# Questions and answers on a designed binder for aspartate 1-decarboxylase

## The surface being covered

Q: Which part of the target does the binder cover?

A: The target is bacterial aspartate 1-decarboxylase, the enzyme that makes beta-alanine from aspartate. The binder, a minibinder of 94 residues, lies over a patch built from a short helix, neighbouring strands and the loops between them. The patch is rich in proline and other nonpolar residues, with acidic side chains among them. What is called binding here is a computer's prediction, as are the structures; no laboratory measurement stands behind either.

Target sequence: MLKRMCTAKIANAYITKAELHYEGSCGIDAGVLEASGILPYEMVLIANVTNGRRFETYTIPEPAGSGAFCLYGGAAHMGAPGDEIIIMAYGYLNEGEVAKFKAPKVVRLAAKNKLP

Starting binder sequence: GEEVFEEIRELLREALKDAPGAEEQADYVASRMRKYVEEGESLKVYLIDERRRPSIIELPPDAREVLELLRRALRRLKEEGRPPRVIHIRPVNN

Predicted structure:
């Protein structure tokens, strides 16, 4: 039996760009993706703390060090620059993995979406 | 040592020269590659073009091999008209 577990979380992130005329995705500073362990193209749940919306999309890397957090395409309807978001990845863990699972890997960003 | 990682940094700067924030991104990625190589970690590298198409390579924890393999991959992408705009890296193991 597989359990769907929250494996990674990016907290205290702020949207820097919303662009409707582009392929749907969430652009994330590649350094933050690296730190969180979230893969390029991985499906994530995004909770907009500012407006209360929740949606899923896949990630794409943005230039490392840029602080970029971008909503593209249809996702651009789900938030605006300046909104605070939480990004959560999940995995399907077997019994052995669940037994060893302690907590999601959390990356809590500093000002301007910088790694602490 | 130091000379090889400087060559890697310069290679990445040239490959990313037309991308936004090219120098900052190249310096960051080179610094991270150095860290992983010095720690003995193999790397998975995503070379992502303007149309979001990835070219993925694995690099051993050897500075000379990193330089050679990156040079080959970047040359091939340039010949295909697919220079990277974003480079993402992570360790291969778990």
């Amino acid at each position: 039996m597989l359990k769907r577990m929250c494996t990674a979380k990016i907290a205290n992130a702020y949207i820097t760009k919303a662009e409707l005329h582009y392929e749907g995705s969430c652009g994330i500073d590649a350094g933050v993706l690296e730190a969180s362990g979230i893969l390029p193209y991985e499906m994530v749940l995004i909770a907009n703390v500012t407006n209360g919306r929740r949606f899923e999309t896949y990630t794409i890397p943005e230039p490392a060090g840029s602080g970029a957090f971008c909503l593209y395409g249809g996702a651009a309807h789900m938030g605006a620059p300046g909104d605070e978001i939480i990004i959560m990845a999940y995995g399907y863990l077997n019994e052995g993995e669940v037994a060893k699972f302690k907590a999601p890997k959390v990356v809590r960003l500093a000002a301007k979406n910088k790694l602490p | 040592g130091e000379e090889v990682f400087e060559e890697i940094r310069e290679l990445l700067r040239e490959a990313l020269k037309d991308a936004p924030g090219a120098e900052e991104q190249a310096d960051y990625v080179a610094s991270r590659m150095r860290k992983y190589v010095e720690e003995g970690e193999s790397l998975k590298v995503y070379l992502i073009d303007e149309r979001r198409r990835p070219s993925i390579i694995e690099l051993p924890p050897d500075a000379r091999e990193v330089l050679e393999l990156l040079r080959r991959a970047l040359r091939r992408l340039k010949e295909e008209g697919r220079p990277p705009r974003v480079i993402h890296i992570r360790p291969v193991n778990n």

Q: How does the starting binder sit on that patch?

A: Two parts of it do most of the work. On helix 2, binder Gln25 rests on target Pro63, Tyr28 on Gly31 and Ala64, and both Arg32 and Tyr36 engage target Glu34, Arg32 through a salt bridge and Tyr36 through a hydrogen bond. On the strands, binder Tyr46 meets target Pro40, Ile48 meets Pro61, Pro54 meets Tyr41, Val86 covers Pro61 to Pro63, and Arg90 touches Leu39. His88 sits among target Ala30, Leu33, Glu34, Pro40 and Pro61, while Arg52 reaches Tyr22, Glu23, Ser25 and Ile60. Each round below changes the best design so far, called the parent.

## Helix 2 and the strands beside it

Q: The first round is Q25E, on helix 2, where the parent's Gln25 lies against target Pro63. Which direction does the predicted affinity move?

A: Nowhere; it is predicted to stay put, and the parent is kept. Glu25 still lies against Pro63. The two side chains are similar in size, so the added charge seems to matter little here.

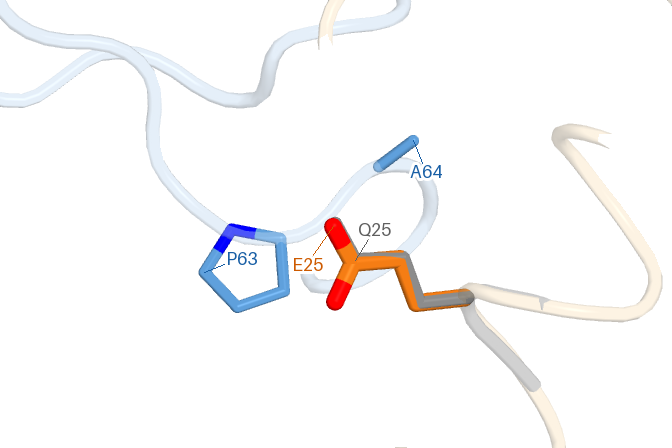
Close-up of Q25E, with the old side chain in gray, the new one in orange and target residues Pro63 and Ala64 in blue. In every panel, a dashed line is a polar contact in that particular model; a bond that most other predictions lack is treated as absent in the text.

Q: The next round is P20I + R52N + V86K + R90E. In the parent, Pro20 has no steady contact, Arg52 holds target Tyr22, Glu23, Ser25 and Ile60 and makes a backbone hydrogen bond to Tyr41, Val86 covers Pro61, Glu62 and Pro63, and Arg90 touches Leu39. Is this variant predicted to bind more tightly than the parent?

A: No; predicted binding is far weaker, and the parent stays. The model no longer settles on one placement for the binder, so there are no new contacts to read. Asn52 is shorter than Arg and uncharged, which may cost some of the reach toward the target, but the four mutations can't be separated.

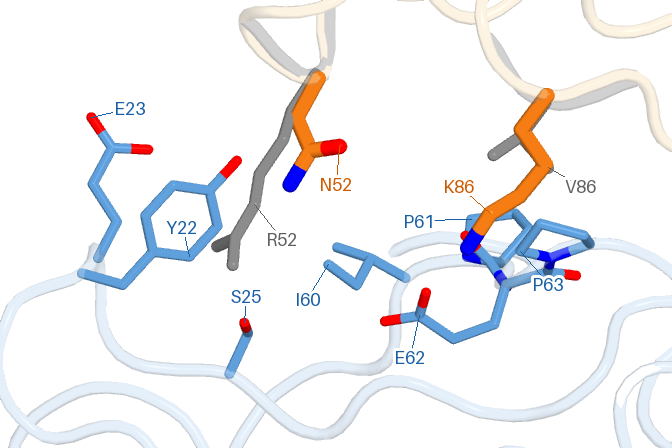
Close-up of R52N and V86K, with the variant laid onto the earlier design's pose and target residues Tyr22, Glu23, Ser25, Ile60, Pro61, Glu62 and Pro63 drawn.

Q: Next comes Y36D, alone on helix 2. The parent's Tyr36 hydrogen-bonds to target Glu34 and lies against it. Does the mutation reduce predicted binding?

A: Yes, by a large margin, so Tyr36 remains in the parent. No dependable placement survives in the model. Asp is small and negatively charged, and it would face a target residue that is also negative, so repulsion is a likely cause.

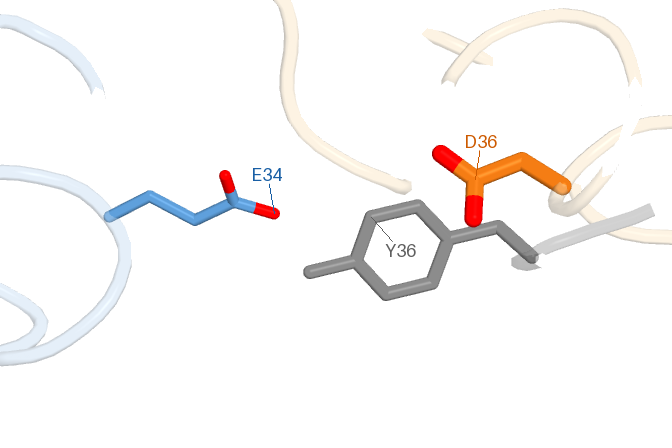
Close-up of Y36D, with target residue Glu34 drawn.

Q: Position 25 returns with Q25Y, again replacing the Gln that rests on target Pro63. Is predicted binding tighter or looser?

A: Looser, and by a lot in the prediction; the parent keeps Gln25. The binder's position on the target becomes uncertain. Tyr is much bulkier than Gln or Glu, so a lack of room near Pro63 is a plausible reason.

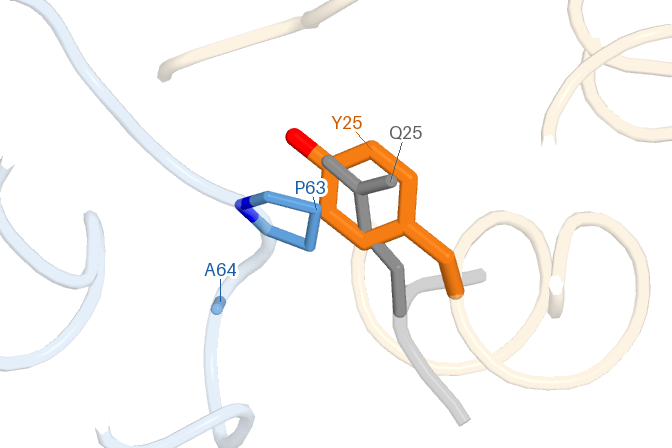
Close-up of Q25Y, with target residues Pro63 and Ala64 drawn.

## Strand 3 against the target's Glu34 and prolines

Q: This round is H88Y, in the middle of strand 3. The parent's His88 touches target Ala30, Leu33, Glu34, Pro40 and Pro61. Is the mutation expected to enhance affinity or reduce it?

A: It is expected to enhance it, by a large margin, and H88Y is carried into the new parent. Tyr88 touches the same five target residues, and binder Tyr46 now also meets target Tyr41. The larger aromatic ring probably fills this mostly nonpolar site better than His does.

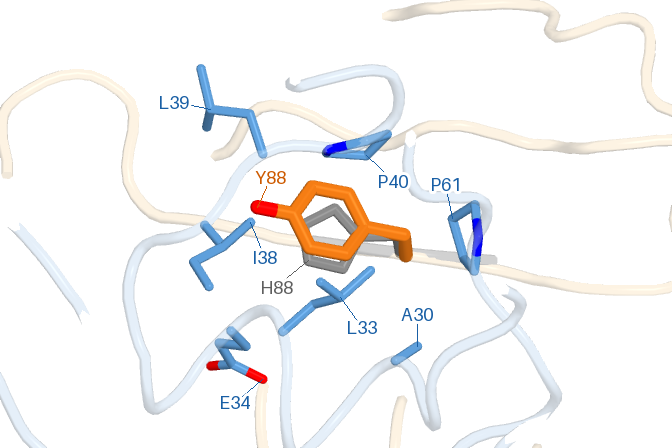
Close-up of H88Y, with target residues Ala30, Leu33, Glu34, Ile38, Leu39, Pro40 and Pro61 drawn.

Q: Starting from that parent, the next round is Y28H + R52L + Y88G + I89T. Tyr28 lies on target Gly31 and Ala64, Arg52 engages Tyr22, Glu23, Ser25 and Ile60, Tyr88 has the contacts just described, and Ile89 only grazes Glu34. How would the impact on binding be described?

A: Negative, most likely, and the predicted loss is large. The parent is unchanged. The model finds no reliable pose. Gly88 has no side chain to fill the space Tyr88 occupies, which probably hurts, though the other three mutations may share the blame.

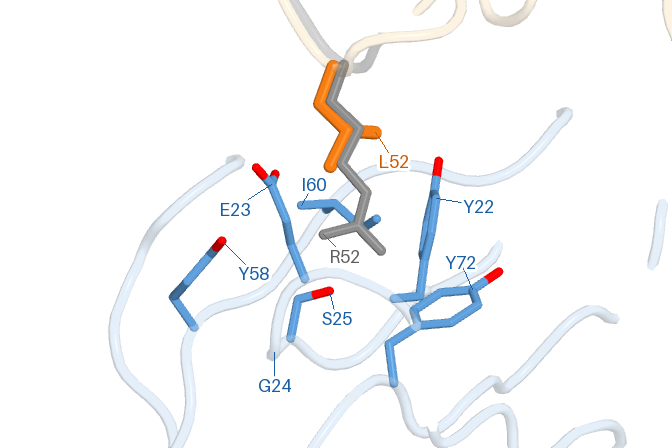
Close-up of R52L, with the variant laid onto the earlier design's pose and target residues Tyr22, Glu23, Gly24, Ser25, Tyr58, Ile60 and Tyr72 drawn.

## Helix 2 and strand 1 changed together

Q: Now Q25L + Y36V + Y46D + I48L. In the parent, Gln25 rests on target Pro63, Tyr36 bonds to Glu34, Tyr46 touches Pro40 and Tyr41, and Ile48 lies on Pro61. Which way does the predicted affinity move?

A: Sharply downward, and the parent stays. This time a pose can be read, but it is shifted. Leu25 has only a slight contact with Pro63, and Val36 has none with the target. Asp46 hydrogen-bonds to target Tyr41 but no longer meets Pro40, while Leu48 touches Ile60 and Pro61. Binder Glu50 and Arg51 pick up Tyr22, and Arg51 also pairs backbone to backbone with Glu23. In exchange, binder Glu24 loses Gly65, Tyr28 loses Gly31, and Arg52 loses its bond to the Glu23 backbone. Val cannot hydrogen-bond through its side chain, so the lost link to Glu34 is one likely contributor among several.

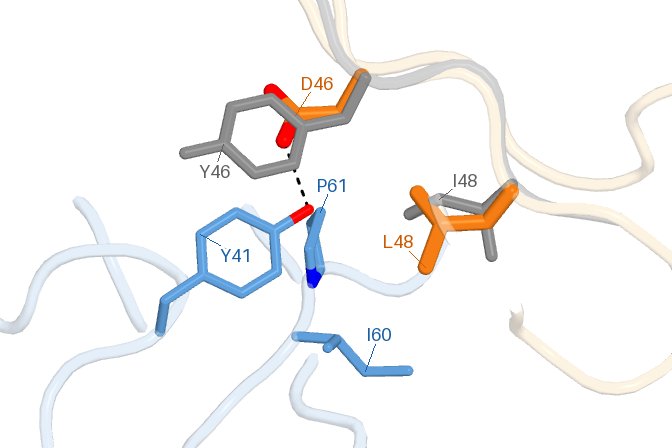
Close-up of I48L and Y46D, with the old binder laid onto the new pose and target residues Tyr41, Ile60 and Pro61 drawn.

Q: The next round is Q25R + Y28F + R32Q + E50G. The parent's Gln25 touches target Pro63, Tyr28 touches Gly31 and Ala64, Arg32 forms a salt bridge with Glu34, and Glu50 brushes Tyr22. Does this variant bind more tightly than the parent?

A: No, the prediction is for much weaker binding, and the parent is retained. The complex has no well-defined arrangement in the model. Gln32 is uncharged and cannot form the salt bridge with Glu34, which may explain part of the loss; the share of each mutation is unknown.

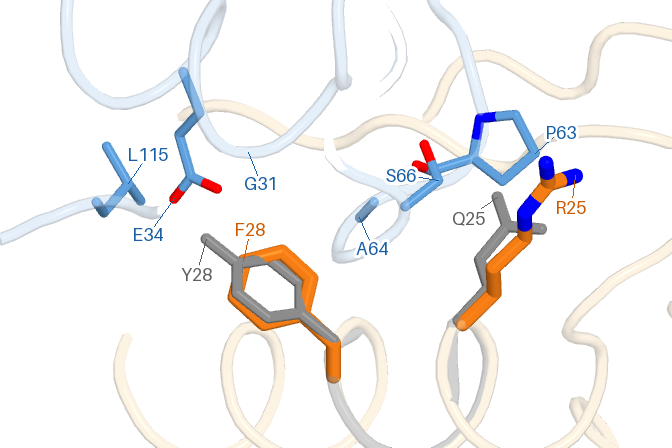
Close-up of Q25R and Y28F, with the variant laid onto the earlier design's pose and target residues Gly31, Glu34, Pro63, Ala64, Ser66 and Leu115 drawn.

Q: Then Q25M + Y28S + P54W + R85N. Gln25 and Tyr28 have the contacts just given, Pro54 lies on target Tyr41, and Arg85 has a faint contact with Pro63. Does this set reduce predicted binding?

A: Yes, strongly, and none of it is carried forward. Again the model cannot place the binder with any certainty. Ser28 is far smaller than Tyr and would cover less of the target, a possible reason that this combination cannot prove.

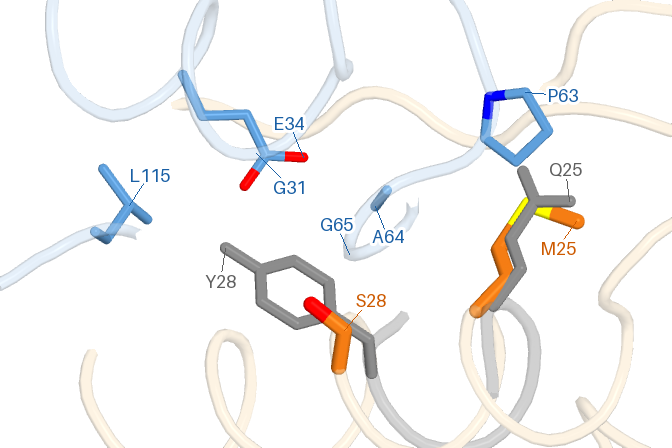
Close-up of Y28S and Q25M, with target residues Gly31, Glu34, Pro63, Ala64, Gly65 and Leu115 drawn.

## Strand 1 and the loop before helix 2

Q: This round is P20E + I48F + R76E + K78R. The parent's Pro20 just grazes target Pro63, Ile48 lies on Pro61, and Arg76 and Lys78, on helix 3, have no steady contact with the target. Tighter or looser?

A: Tighter, by a plain margin in the prediction, and all four mutations enter the new parent. Phe48 now spans target Pro40, Tyr41 and Pro61, and Glu20 rests on Pro63. Positions 76 and 78 still touch nothing on the target. Binder Arg52 changes partners: it gains a salt bridge with Glu62 and a hydrogen bond to Tyr72, and gives up its bonds to Ser25 and the Glu23 backbone. Tyr46 loses Tyr41. The larger aromatic Phe48 probably helps by covering more nonpolar surface, but the gain belongs to the set.

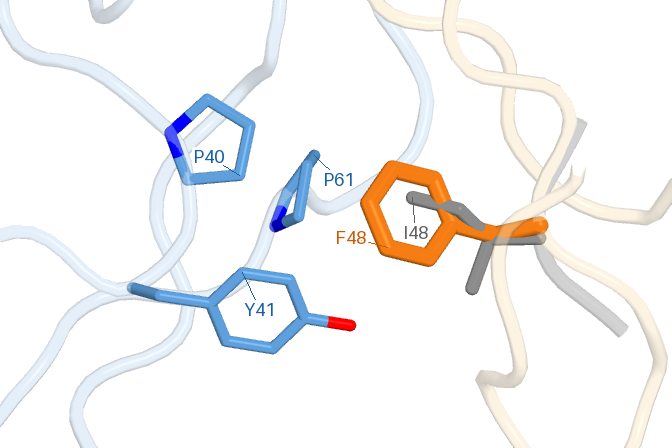
Close-up of I48F, with target residues Pro40, Tyr41 and Pro61 drawn.

Q: From this parent comes E20A + Y28H + R32I + Y88K. Glu20 touches target Pro63; Tyr28 touches Gly31 and Ala64 and hydrogen-bonds to Glu34; Arg32 has its salt bridge with Glu34; Tyr88 lies among Leu33, Glu34, Pro40 and Pro61. Is this expected to be affinity-enhancing or affinity-reducing?

A: Expected to be strongly reducing, so the parent stands. The modelled binder has no settled position. Ile32 cannot pair with the charge on Glu34, a likely cost, although three other mutations accompany it.

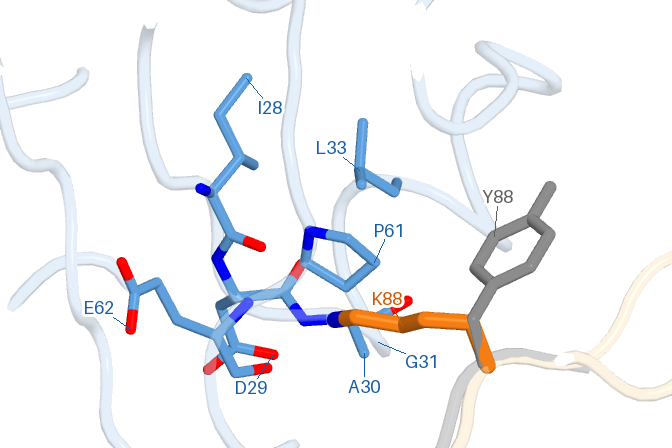
Close-up of Y88K, with the variant laid onto the earlier design's pose and target residues Ile28, Asp29, Ala30, Gly31, Leu33, Pro61 and Glu62 drawn.

Q: Next is K44I, a single mutation on strand 1 at a residue with no steady target contact. How would its impact be described?

A: Negative, most likely, to a plain rather than large degree; Lys44 stays in the parent. Ile44 doesn't touch the target either. Elsewhere, binder Tyr88 gains Ala30 and Pro54 loses Tyr41. These small shifts don't clearly explain the predicted drop.

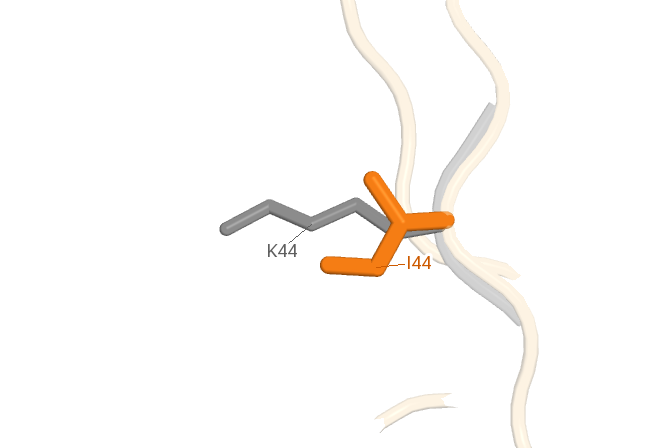
Close-up of K44I, where no target residue is close enough to be drawn.

Q: The following round is E20Q, in the loop before helix 2, where the parent's Glu20 rests on target Pro63. Which direction does the predicted affinity move?

A: Nowhere; it holds about level, and the parent keeps Glu20. Gln20 still rests on Pro63, and binder Tyr28 gains a hydrogen bond to the backbone of Gly31. Gln is close to Glu in size but uncharged, so a negative charge at this position appears unnecessary.

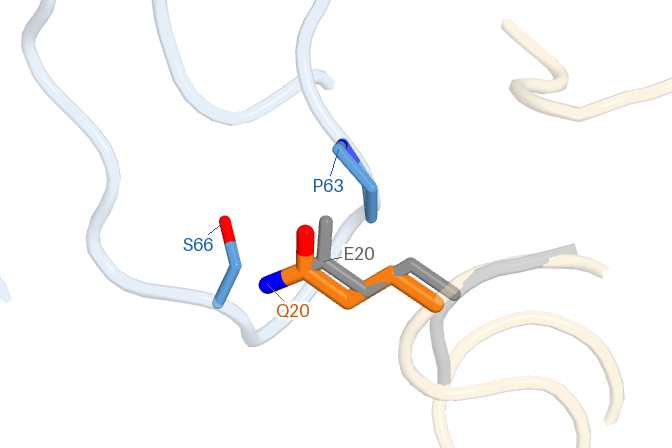
Close-up of E20Q, with target residues Pro63 and Ser66 drawn.

## The strands again, and the edge near Pro63

Q: Now R52G + L69Q + V86G + Y88F. In the parent, Arg52 bonds to target Tyr22, Tyr72, Glu62 and the Pro61 backbone and also covers Ile60; Val86 covers Pro61, Glu62 and Pro63; Tyr88 has its four contacts; Leu69 has none. Does the variant bind more tightly than the parent?

A: No, it is predicted to bind far more weakly, and the parent is kept. The model gives no trustworthy pose. Gly at 52 and 86 removes two side chains that touch the target, which probably matters, but the combination hides how much each one costs.

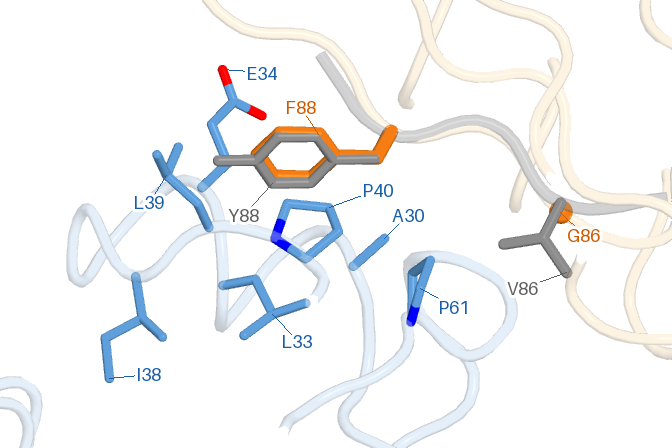
Close-up of Y88F and V86G, with target residues Ala30, Leu33, Glu34, Ile38, Leu39, Pro40 and Pro61 drawn.

Q: Then Y28R + Y46R + F48Y + Y88L. Tyr28 engages target Gly31, Ala64 and Glu34, Tyr46 touches Pro40, Phe48 covers Pro40, Tyr41 and Pro61, and Tyr88 lies on Leu33, Glu34, Pro40 and Pro61. Does this reduce predicted binding?

A: Yes, heavily, and the parent is unchanged. No stable placement comes out of the model. Three of the four mutations remove an aromatic ring from the interface, a likely source of the loss, though not one that can be assigned to a single position.

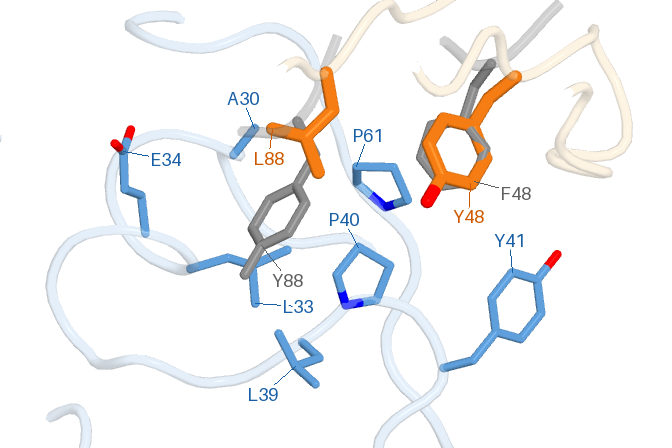
Close-up of Y88L and F48Y, with target residues Ala30, Leu33, Glu34, Leu39, Pro40, Tyr41 and Pro61 drawn.

Q: Next is G21H, in the loop before helix 2, where Gly21 has no steady contact with the target. Tighter or looser?

A: Neither, really; predicted binding is about the same, and Gly21 stays. His21 reaches target Pro63 and Ser66, and Tyr88 gains Ala30, but Glu20 lets go of Pro63. The new contacts may simply be offset by the lost one.

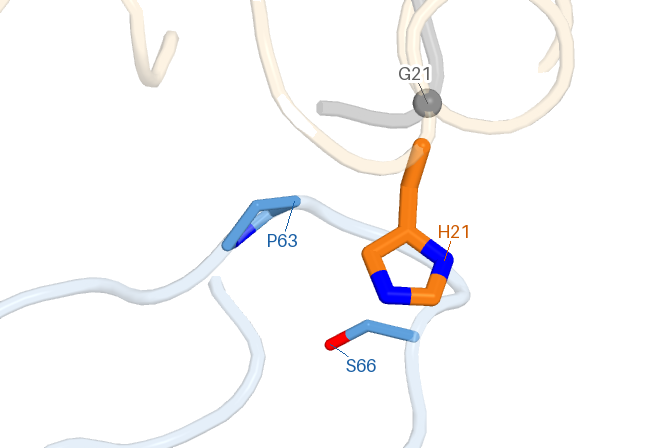
Close-up of G21H, with target residues Pro63 and Ser66 drawn.

Q: This round is Q25E + R52G + P54A + Y88F. Gln25 rests on target Pro63, Arg52 has its network around Tyr22, Ile60, Pro61, Glu62 and Tyr72, Pro54 lies on Tyr41, and Tyr88 touches Leu33, Glu34, Pro40 and Pro61. Is it expected to be enhancing or reducing?

A: Expected to be reducing, plainly though not drastically, so the parent remains. Glu25 keeps Pro63, and Phe88 still fills its site, touching Ala30, Leu33, Glu34, Leu39 and Pro40. Gly52 keeps only a backbone hydrogen bond to Tyr41, and Ala54 has no steady contact. Binder Tyr28 gains Gly65 but loses its bond to Glu34, while Glu20 loses Pro63 and Glu24 loses Gly65. The missing Arg52 side chain is a likely factor, with the other changes possibly adding to it.

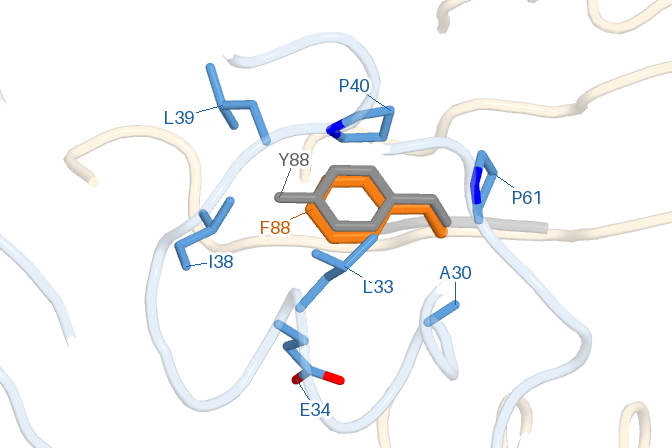
Close-up of Y88F, with target residues Ala30, Leu33, Glu34, Ile38, Leu39, Pro40 and Pro61 drawn.

## The whole interface

Q: Which design is the overall best?

A: It is the parent that stands after the last round: the starting binder with H88Y + P20E + I48F + R76E + K78R. Its predicted binding is far stronger than that of the start.

Best binder sequence: GEEVFEEIRELLREALKDAEGAEEQADYVASRMRKYVEEGESLKVYLFDERRRPSIIELPPDAREVLELLRRALRELREEGRPPRVIYIRPVNN

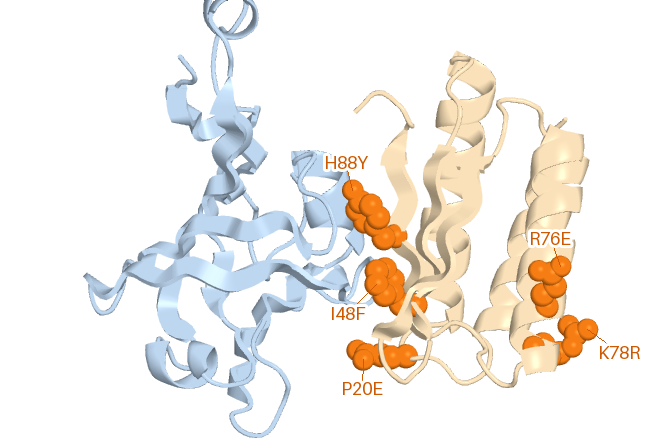
The whole final complex, with the target in pale blue, the binder in pale orange and the side chains that differ from the start as orange spheres.

Q: What does this target want from a binder?

A: The predictions favor aromatic side chains over the target's nonpolar surface. Tyr at binder position 88 has the clearest support, since H88Y is tested alone. Phe48 looks favorable beside target Pro40, Tyr41 and Pro61, but it arrives with three other mutations. Tyr28 and Tyr46 are replaced only within losing sets, so keeping them is the cautious choice.

Around target Glu34, the predictions favor Tyr36 and advise against Asp there, a result seen in isolation. Arg32 offers a matching positive charge; both sets that remove it do badly, yet neither isolates it. Arg52 likewise seems worth keeping for its reach to Tyr22, Glu62 and Tyr72, and Val86 for its cover over Pro61 to Pro63, again with only combined evidence.

Near target Pro63 the demands are looser. Gln or Glu serves about equally at 25, and also at 20, while Tyr at 25 is best avoided. His at 21 brings no predicted gain. Lys44 deserves to stay even though it touches nothing on the target, a reminder that contacts alone don't account for every prediction.